Changing a minibinder against nucleoid-associated protein HOB30_02190

The target was nucleoid-associated protein HOB30_02190 from Candidatus Falkowbacteria.

Target sequence: MFDKLKMMNQARELQKKMKDIVIDVESNGLKIQINGKQEINSVEIVDETLLDRKESLENSIMNAVNDANSKAQREMAMKMQGEMGGLF

Starting minibinder sequence: SSEEEEEEEEEASVMALLVAIFDLAFEIIQKVQESQDERSDREARELISAAFRQLTNMIDALIEALAAA

All structures and effects on binding described here were computed, and none was measured in an experiment.

The first candidate changed the binder with A25S, R45F and D60F. A25, in the first helix, had rested against target M80 and M84. In the second helix, R45 had hydrogen-bonded with target N66 and Q73, and D60 with target Q15. The calculation strongly disfavored the combination and found no reliable binding arrangement. Phenylalanine's side chain cannot replace those polar groups, a plausible cost, though no single change could be blamed.

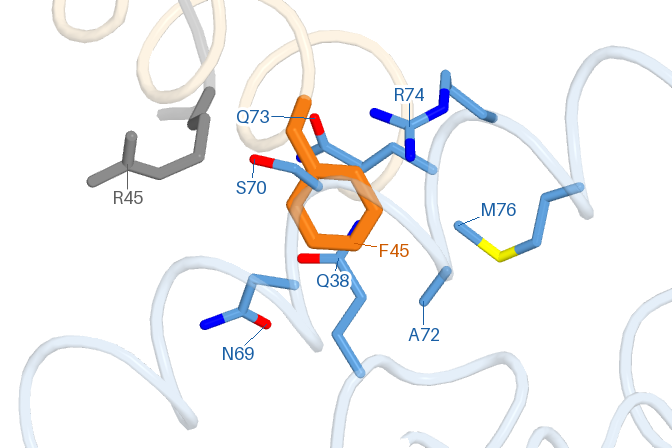
R45F is overlaid on the earlier pose near target Q38, S70 and Q73, with the old side chain gray, the new one orange and target residues blue. These views use one predicted model apiece and draw its polar contacts as dashes; a bond that most other predictions lack is treated as absent in the text.

The next candidate applied M15L, F22R and R45K to the starting design. In the first helix, M15 had grazed target F2 and M7, while F22 lay against target M84, L87 and F88. R45 had contacted target N66, S70 and Q73. This was a poorer predicted binder, and its placement was too uncertain for contacts to explain why.

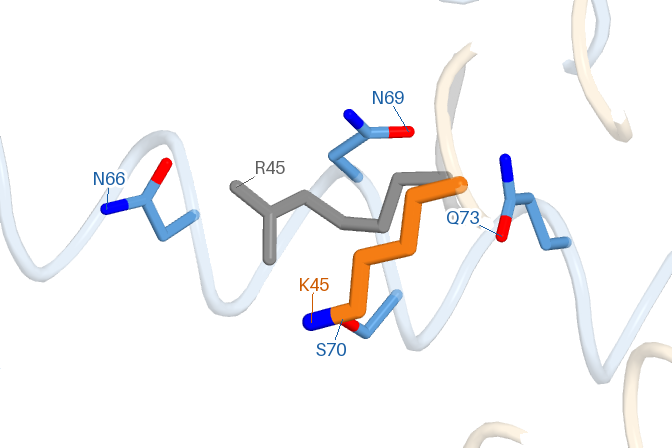
R45K is shown beside target N66, N69, S70 and Q73.

F22Y, F52M and T56V came next. F22 had occupied the greasy patch around target F88. In the second helix, F52 had pressed against target M76 and M80, and T56 had brushed target Q15. Together the changes were expected to hurt. Y22 lost target L87, M52 traded target M80 for Q73, and V56 reached target M18. Binder A25 also lost M80, so thinner coverage of that methionine may have outweighed the gains.

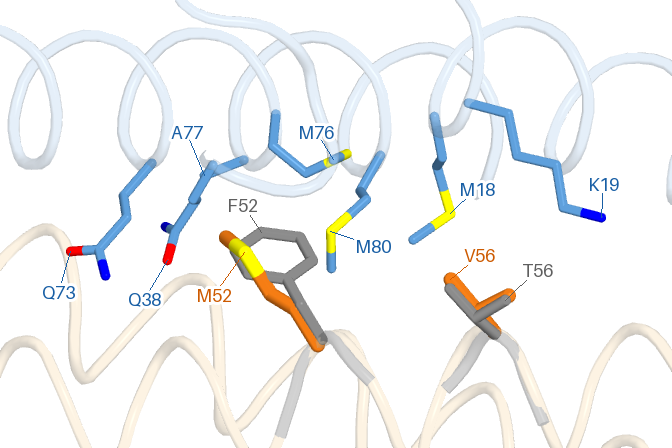
F52M and T56V appear with target residues including M18, Q73, M76 and M80.

Another candidate combined A25L, F52Y and L66A. A25 and F52 had shared target M80, while L66, late in the second helix, had touched target K4, M7 and M8. The set was predicted to diminish binding, and no dependable pose emerged. Crowding at 25, an added hydroxyl at 52 or lost nonpolar surface at 66 could each have contributed.

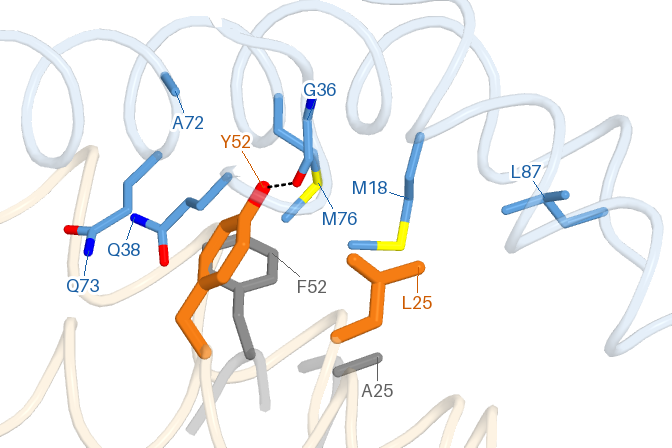
F52Y and A25L are drawn with target residues including M18, Q38, M76 and L87.

R39G removed a side chain from the binder's connecting loop, where it had made no lasting target contact. Predicted binding was essentially unchanged. Glycine made no steady contact either, and although binder I59 lost touch with target L14, the arginine seemed dispensable. The starting sequence remained the best design so far.

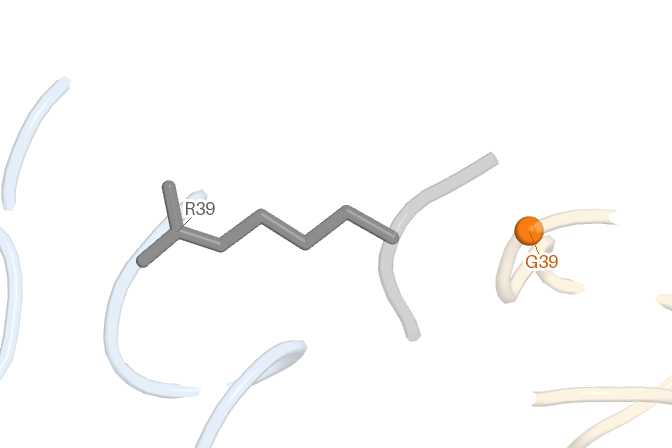
R39G is shown with the old binder laid onto the new pose and no target residue close enough to draw.

Next door, E38Q neutralized another loop residue without a regular target partner. The calculation had no real preference, and the change was not kept. Binder I59 again lost target L14, while Q38 stayed unengaged, probably explaining why the charge mattered little.

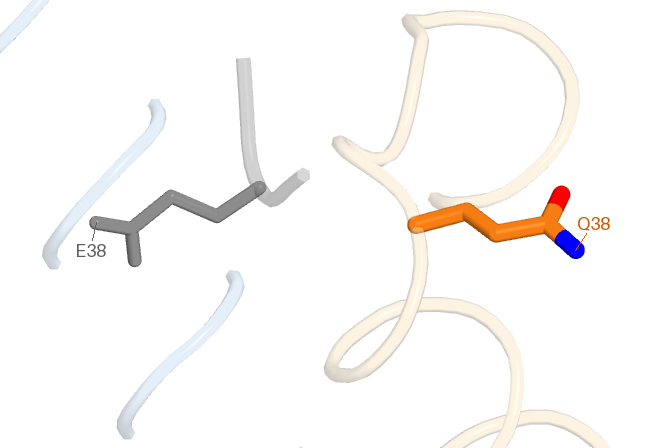
E38Q is shown with the old binder overlaid on the new pose and no target residue in range.

E27K reversed a charge in the first helix, also at a position with no persistent target contact. This candidate was expected to be a much weaker binder. It could not be placed reliably, and the contacts did not explain the result. Altered electrostatics within the binder or between the proteins was one possibility.

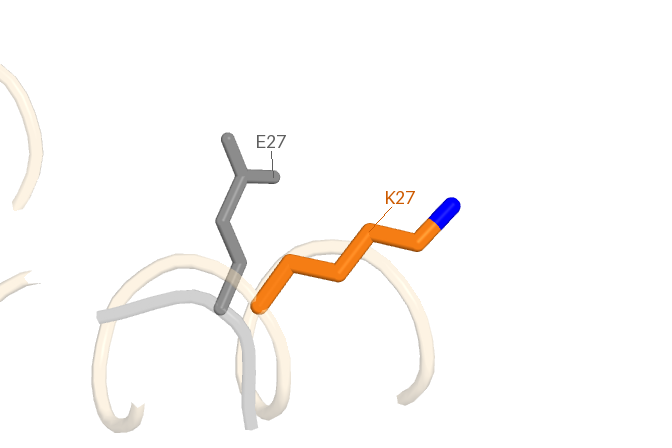
E27K is laid onto the earlier pose, with no target residue near enough to appear.

R45K was then tried alone. The arginine had lain against target N66 and S70, with a hydrogen bond to N66 and a backbone hydrogen bond with Q73. The calculation disfavored the swap. Lysine kept the Q73 bond and hydrogen-bonded to S70, but lost N66. Since both residues are positive, arginine's reach and broad hydrogen-bonding tip probably supplied something that charge alone could not.

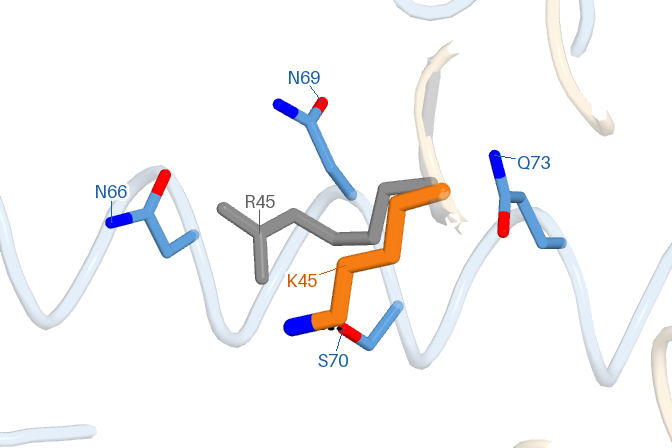
Target N66, N69, S70 and Q73 surround the R45K change.

L55F put an aromatic ring in the middle of the second helix, where leucine had touched target M80. It was predicted to boost binding. F55 retained M80 and added target L14 and M84, while binder F52 gained target A77. The larger side chain appeared to bridge nonpolar residues from distant parts of the target sequence. This became the best design so far, and later candidates inherited L55F.

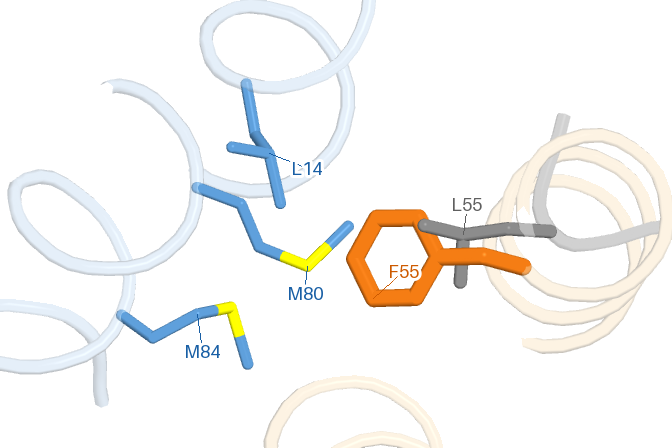
L55F is shown among target L14, M80 and M84.

Onto that design went Q36E, T56F and A69I. Loop residue Q36 had leaned on target R74, T56 had shared a backbone hydrogen bond with target Q15, and the terminal A69 had touched target K4. The result was a better predicted binder. E36 added a salt bridge with R74. F56 kept the backbone bond and spread across target Q15, M18, K19 and M76, whereas I69 only skimmed the target. Binder F55 exchanged target M84 for M18. Charge pairing and broader packing were both plausible reasons, and all three changes were carried forward in the new best design so far.

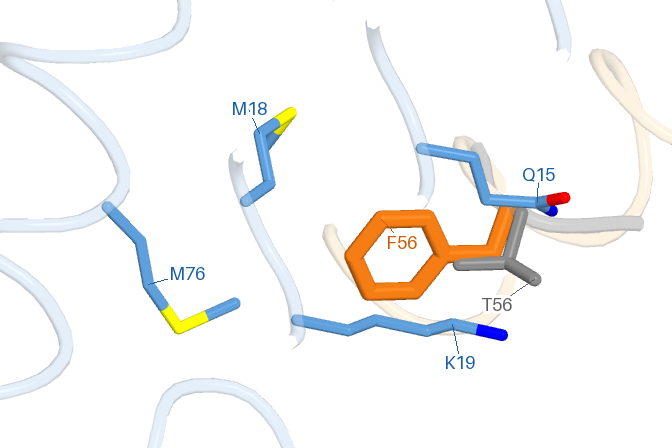
T56F is pictured with target Q15, M18, K19 and M76.

E7R, I29V and D60S followed. In the first helix, E7 had lacked a steady partner and I29 had met target M80 and Q81. D60 had hydrogen-bonded to target Q15. These changes were expected to hurt greatly, and the model gave no trustworthy pose. Shortening two contacting side chains might have been responsible, but so might the charge reversal.

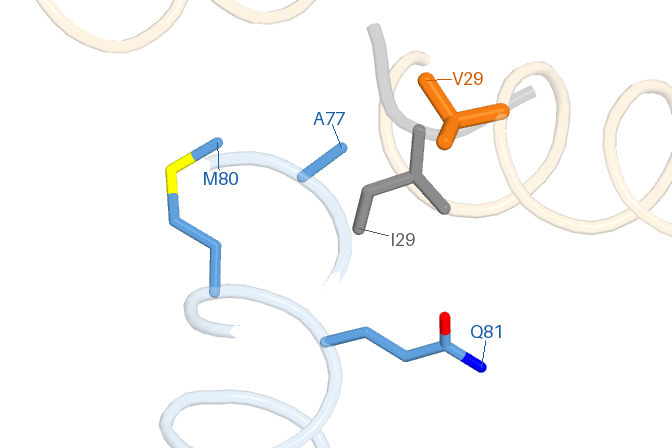
I29V is drawn next to target A77, M80 and Q81.

A25Y placed a large ring where alanine had nestled against target M80 and M84. The candidate was expected to be a weaker binder. Y25 kept both contacts and added target Q81, but binder I29 lost M80, and binder F52 and F55 lost target M18. The extra bulk seemed to disturb the surrounding fit.

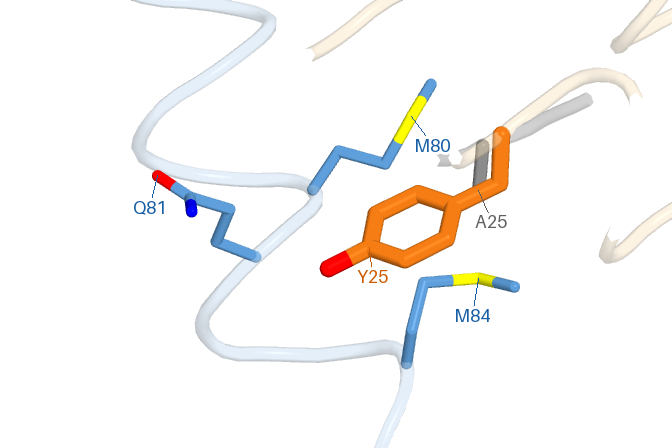
A25Y appears alongside target M80, Q81 and M84.

F22R returned as a single change, replacing a ring that now touched target M84 and F88. It left predicted binding about where it was and was not adopted. R22 held on to F88 alone. Binder L18 gained target L87, and binder I21 picked up F88 as binder L62 lost it. Arginine's long carbon stem and these neighboring adjustments may have compensated for the missing ring.

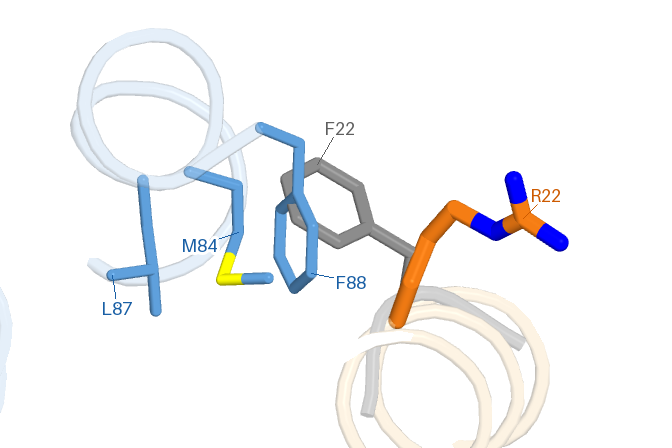
F22R is shown near target M84, L87 and F88.

E11Q, F22I and V32S all fell in the first helix. E11 had contacted target F2, F22 target M84 and F88, and V32 target R74 and A77. The trio was disfavored by the calculation. Q11 and S32 made only glancing contacts, and I22 had none that lasted. Binder R39 also came close to the similarly charged target R74. Looser packing along the helix, perhaps with some repulsion, was the likely cost.

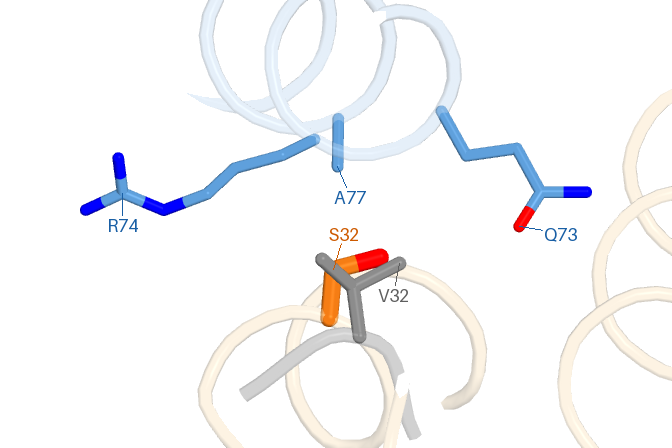
V32S is pictured beside target Q73, R74 and A77.

The next candidate carried E11N, F56I and L66I. E11 had touched target F2, F56 had covered target Q15, M18, K19 and M76, and L66 had met target K4, M7 and M8. It was a poorer predicted binder than the best design so far. N11 and I66 preserved their packing, though a backbone hydrogen bond with K4 disappeared. I56 kept only Q15, making the loss of the ring a likely but unisolated cause.

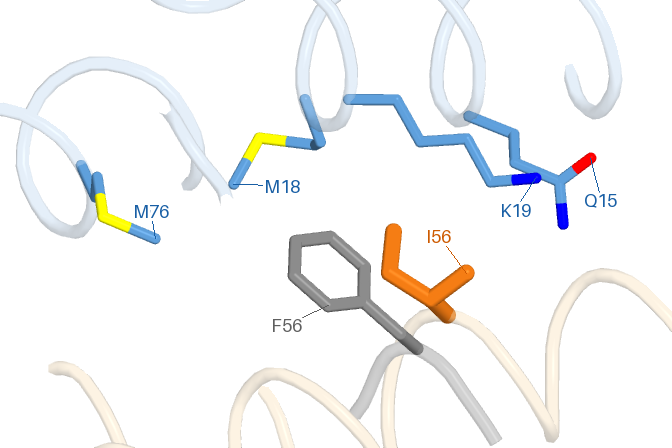
F56I is drawn with target Q15, M18, K19 and M76.

E8A removed a charge early in the first helix, where glutamate had no consistent target partner. The predicted effect was neutral, so the best design so far stood. Alanine likewise made no steady contact, suggesting this position had little role in the interface.

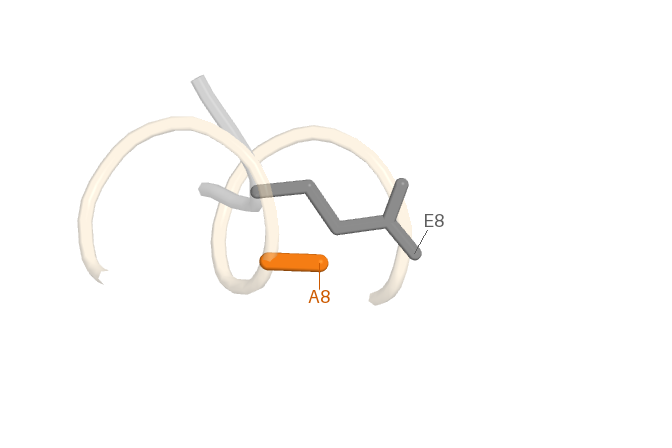
E8A is shown with no target residue close enough to include.

S40A and D41P altered the loop, alongside S49D in the second helix. S40 had hydrogen-bonded to target S70 and S49 to target Q38, while D41 had been unengaged. The calculation rated this candidate about level, and it was set aside. A40 made a backbone hydrogen bond with S70, and D49 bonded to target Q38 and Q73. The loop gained further hydrogen bonds, though binder E36 lost its packing against target R74. New polar contacts may have added little because they replace bonds to water.

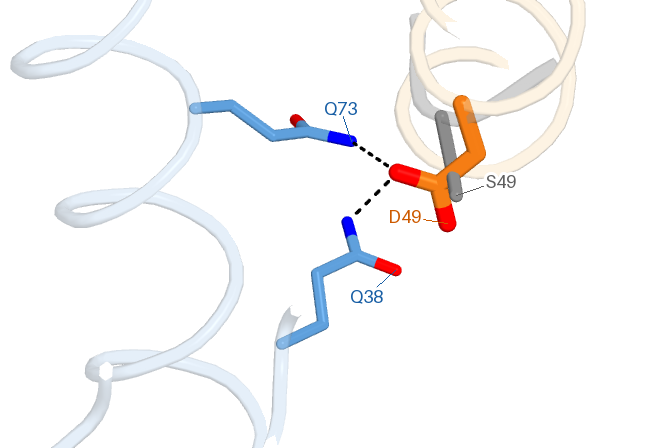
S49D appears with target Q38 and Q73.

V32H, E36Y and L66M were tried together. V32 had sat against target R74 and A77, E36 had paired with R74's charge, and L66 had touched target K4, M7 and M8. The changes were predicted to diminish binding sharply, leaving no credible pose. Tyrosine could not preserve the salt bridge, and two new rings near R74 might have crowded it, but the cause remained unresolved.

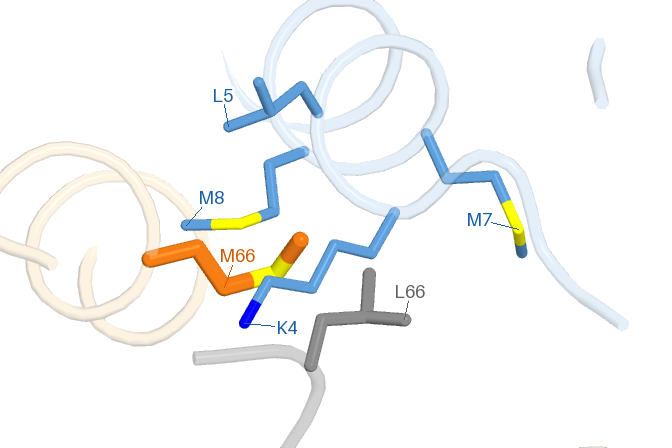
L66M is overlaid on the earlier pose near target K4, L5, M7 and M8.

Another candidate joined I28L, V32E and E36T. I28, in the first helix, had touched target M80, while V32 and E36 had both contacted target R74. The combination was expected to hurt. E32 took over the salt bridge with R74, but L28 and T36 had no stable contacts, and the binder shifted on the target. Relocating the charge pair apparently did not make up for the disturbed packing.

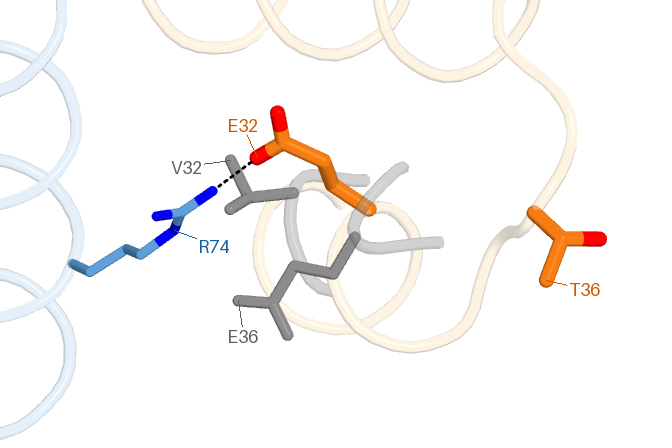
V32E and E36T are shown with target R74, the old binder laid onto the new pose.

The best design overall carried Q36E, L55F, T56F and A69I. It was a far better predicted binder than the start, with a confidently modeled interface.

Final minibinder sequence: SSEEEEEEEEEASVMALLVAIFDLAFEIIQKVQESEDERSDREARELISAAFRQFFNMIDALIEALAAI

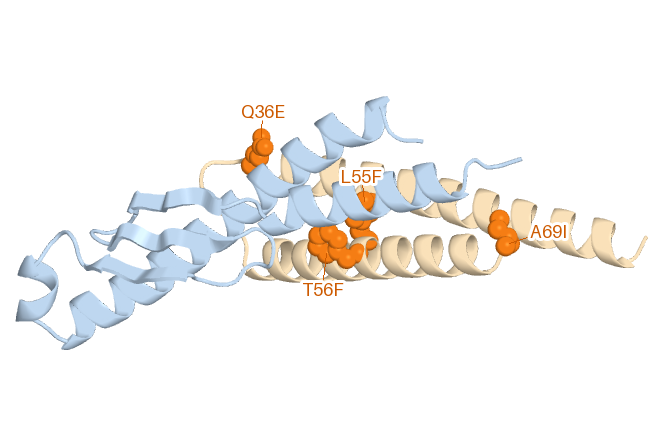
The whole final complex shows the target in pale blue, the binder in pale orange and the side chains that differ from the start as orange spheres.

Against this target, the predictions favored a broad nonpolar face centered on binder F52, F55 and F56, whose rings covered target L14, M18, M76 and M80. Flexible methionine side chains mold well around aromatic rings, which probably explained the fit. The evidence was cleanest for F55, the only gain made by a lone change. Binder I28, I29 and V32 extended that face along the first helix, with small A25 between larger neighbors, while I59, I63 and L66 followed the target's N-terminal helix.

Around that core, the favored design had arginine at binder position 45 reaching target N66, glutamate at 36 pairing with target R74, and aspartate at 60 bonding to target Q15, although the latter two were never tested alone. Binder positions 8, 38 and 39 tolerated the changes tried, and 22 accepted arginine. The predictions argued against a bulky ring at 25, lysine at 45 and, despite its lack of contacts, lysine at 27. Less directly, the combined changes suggested avoiding polar replacements for V32 and giving up neither of the rings at 52 and 56.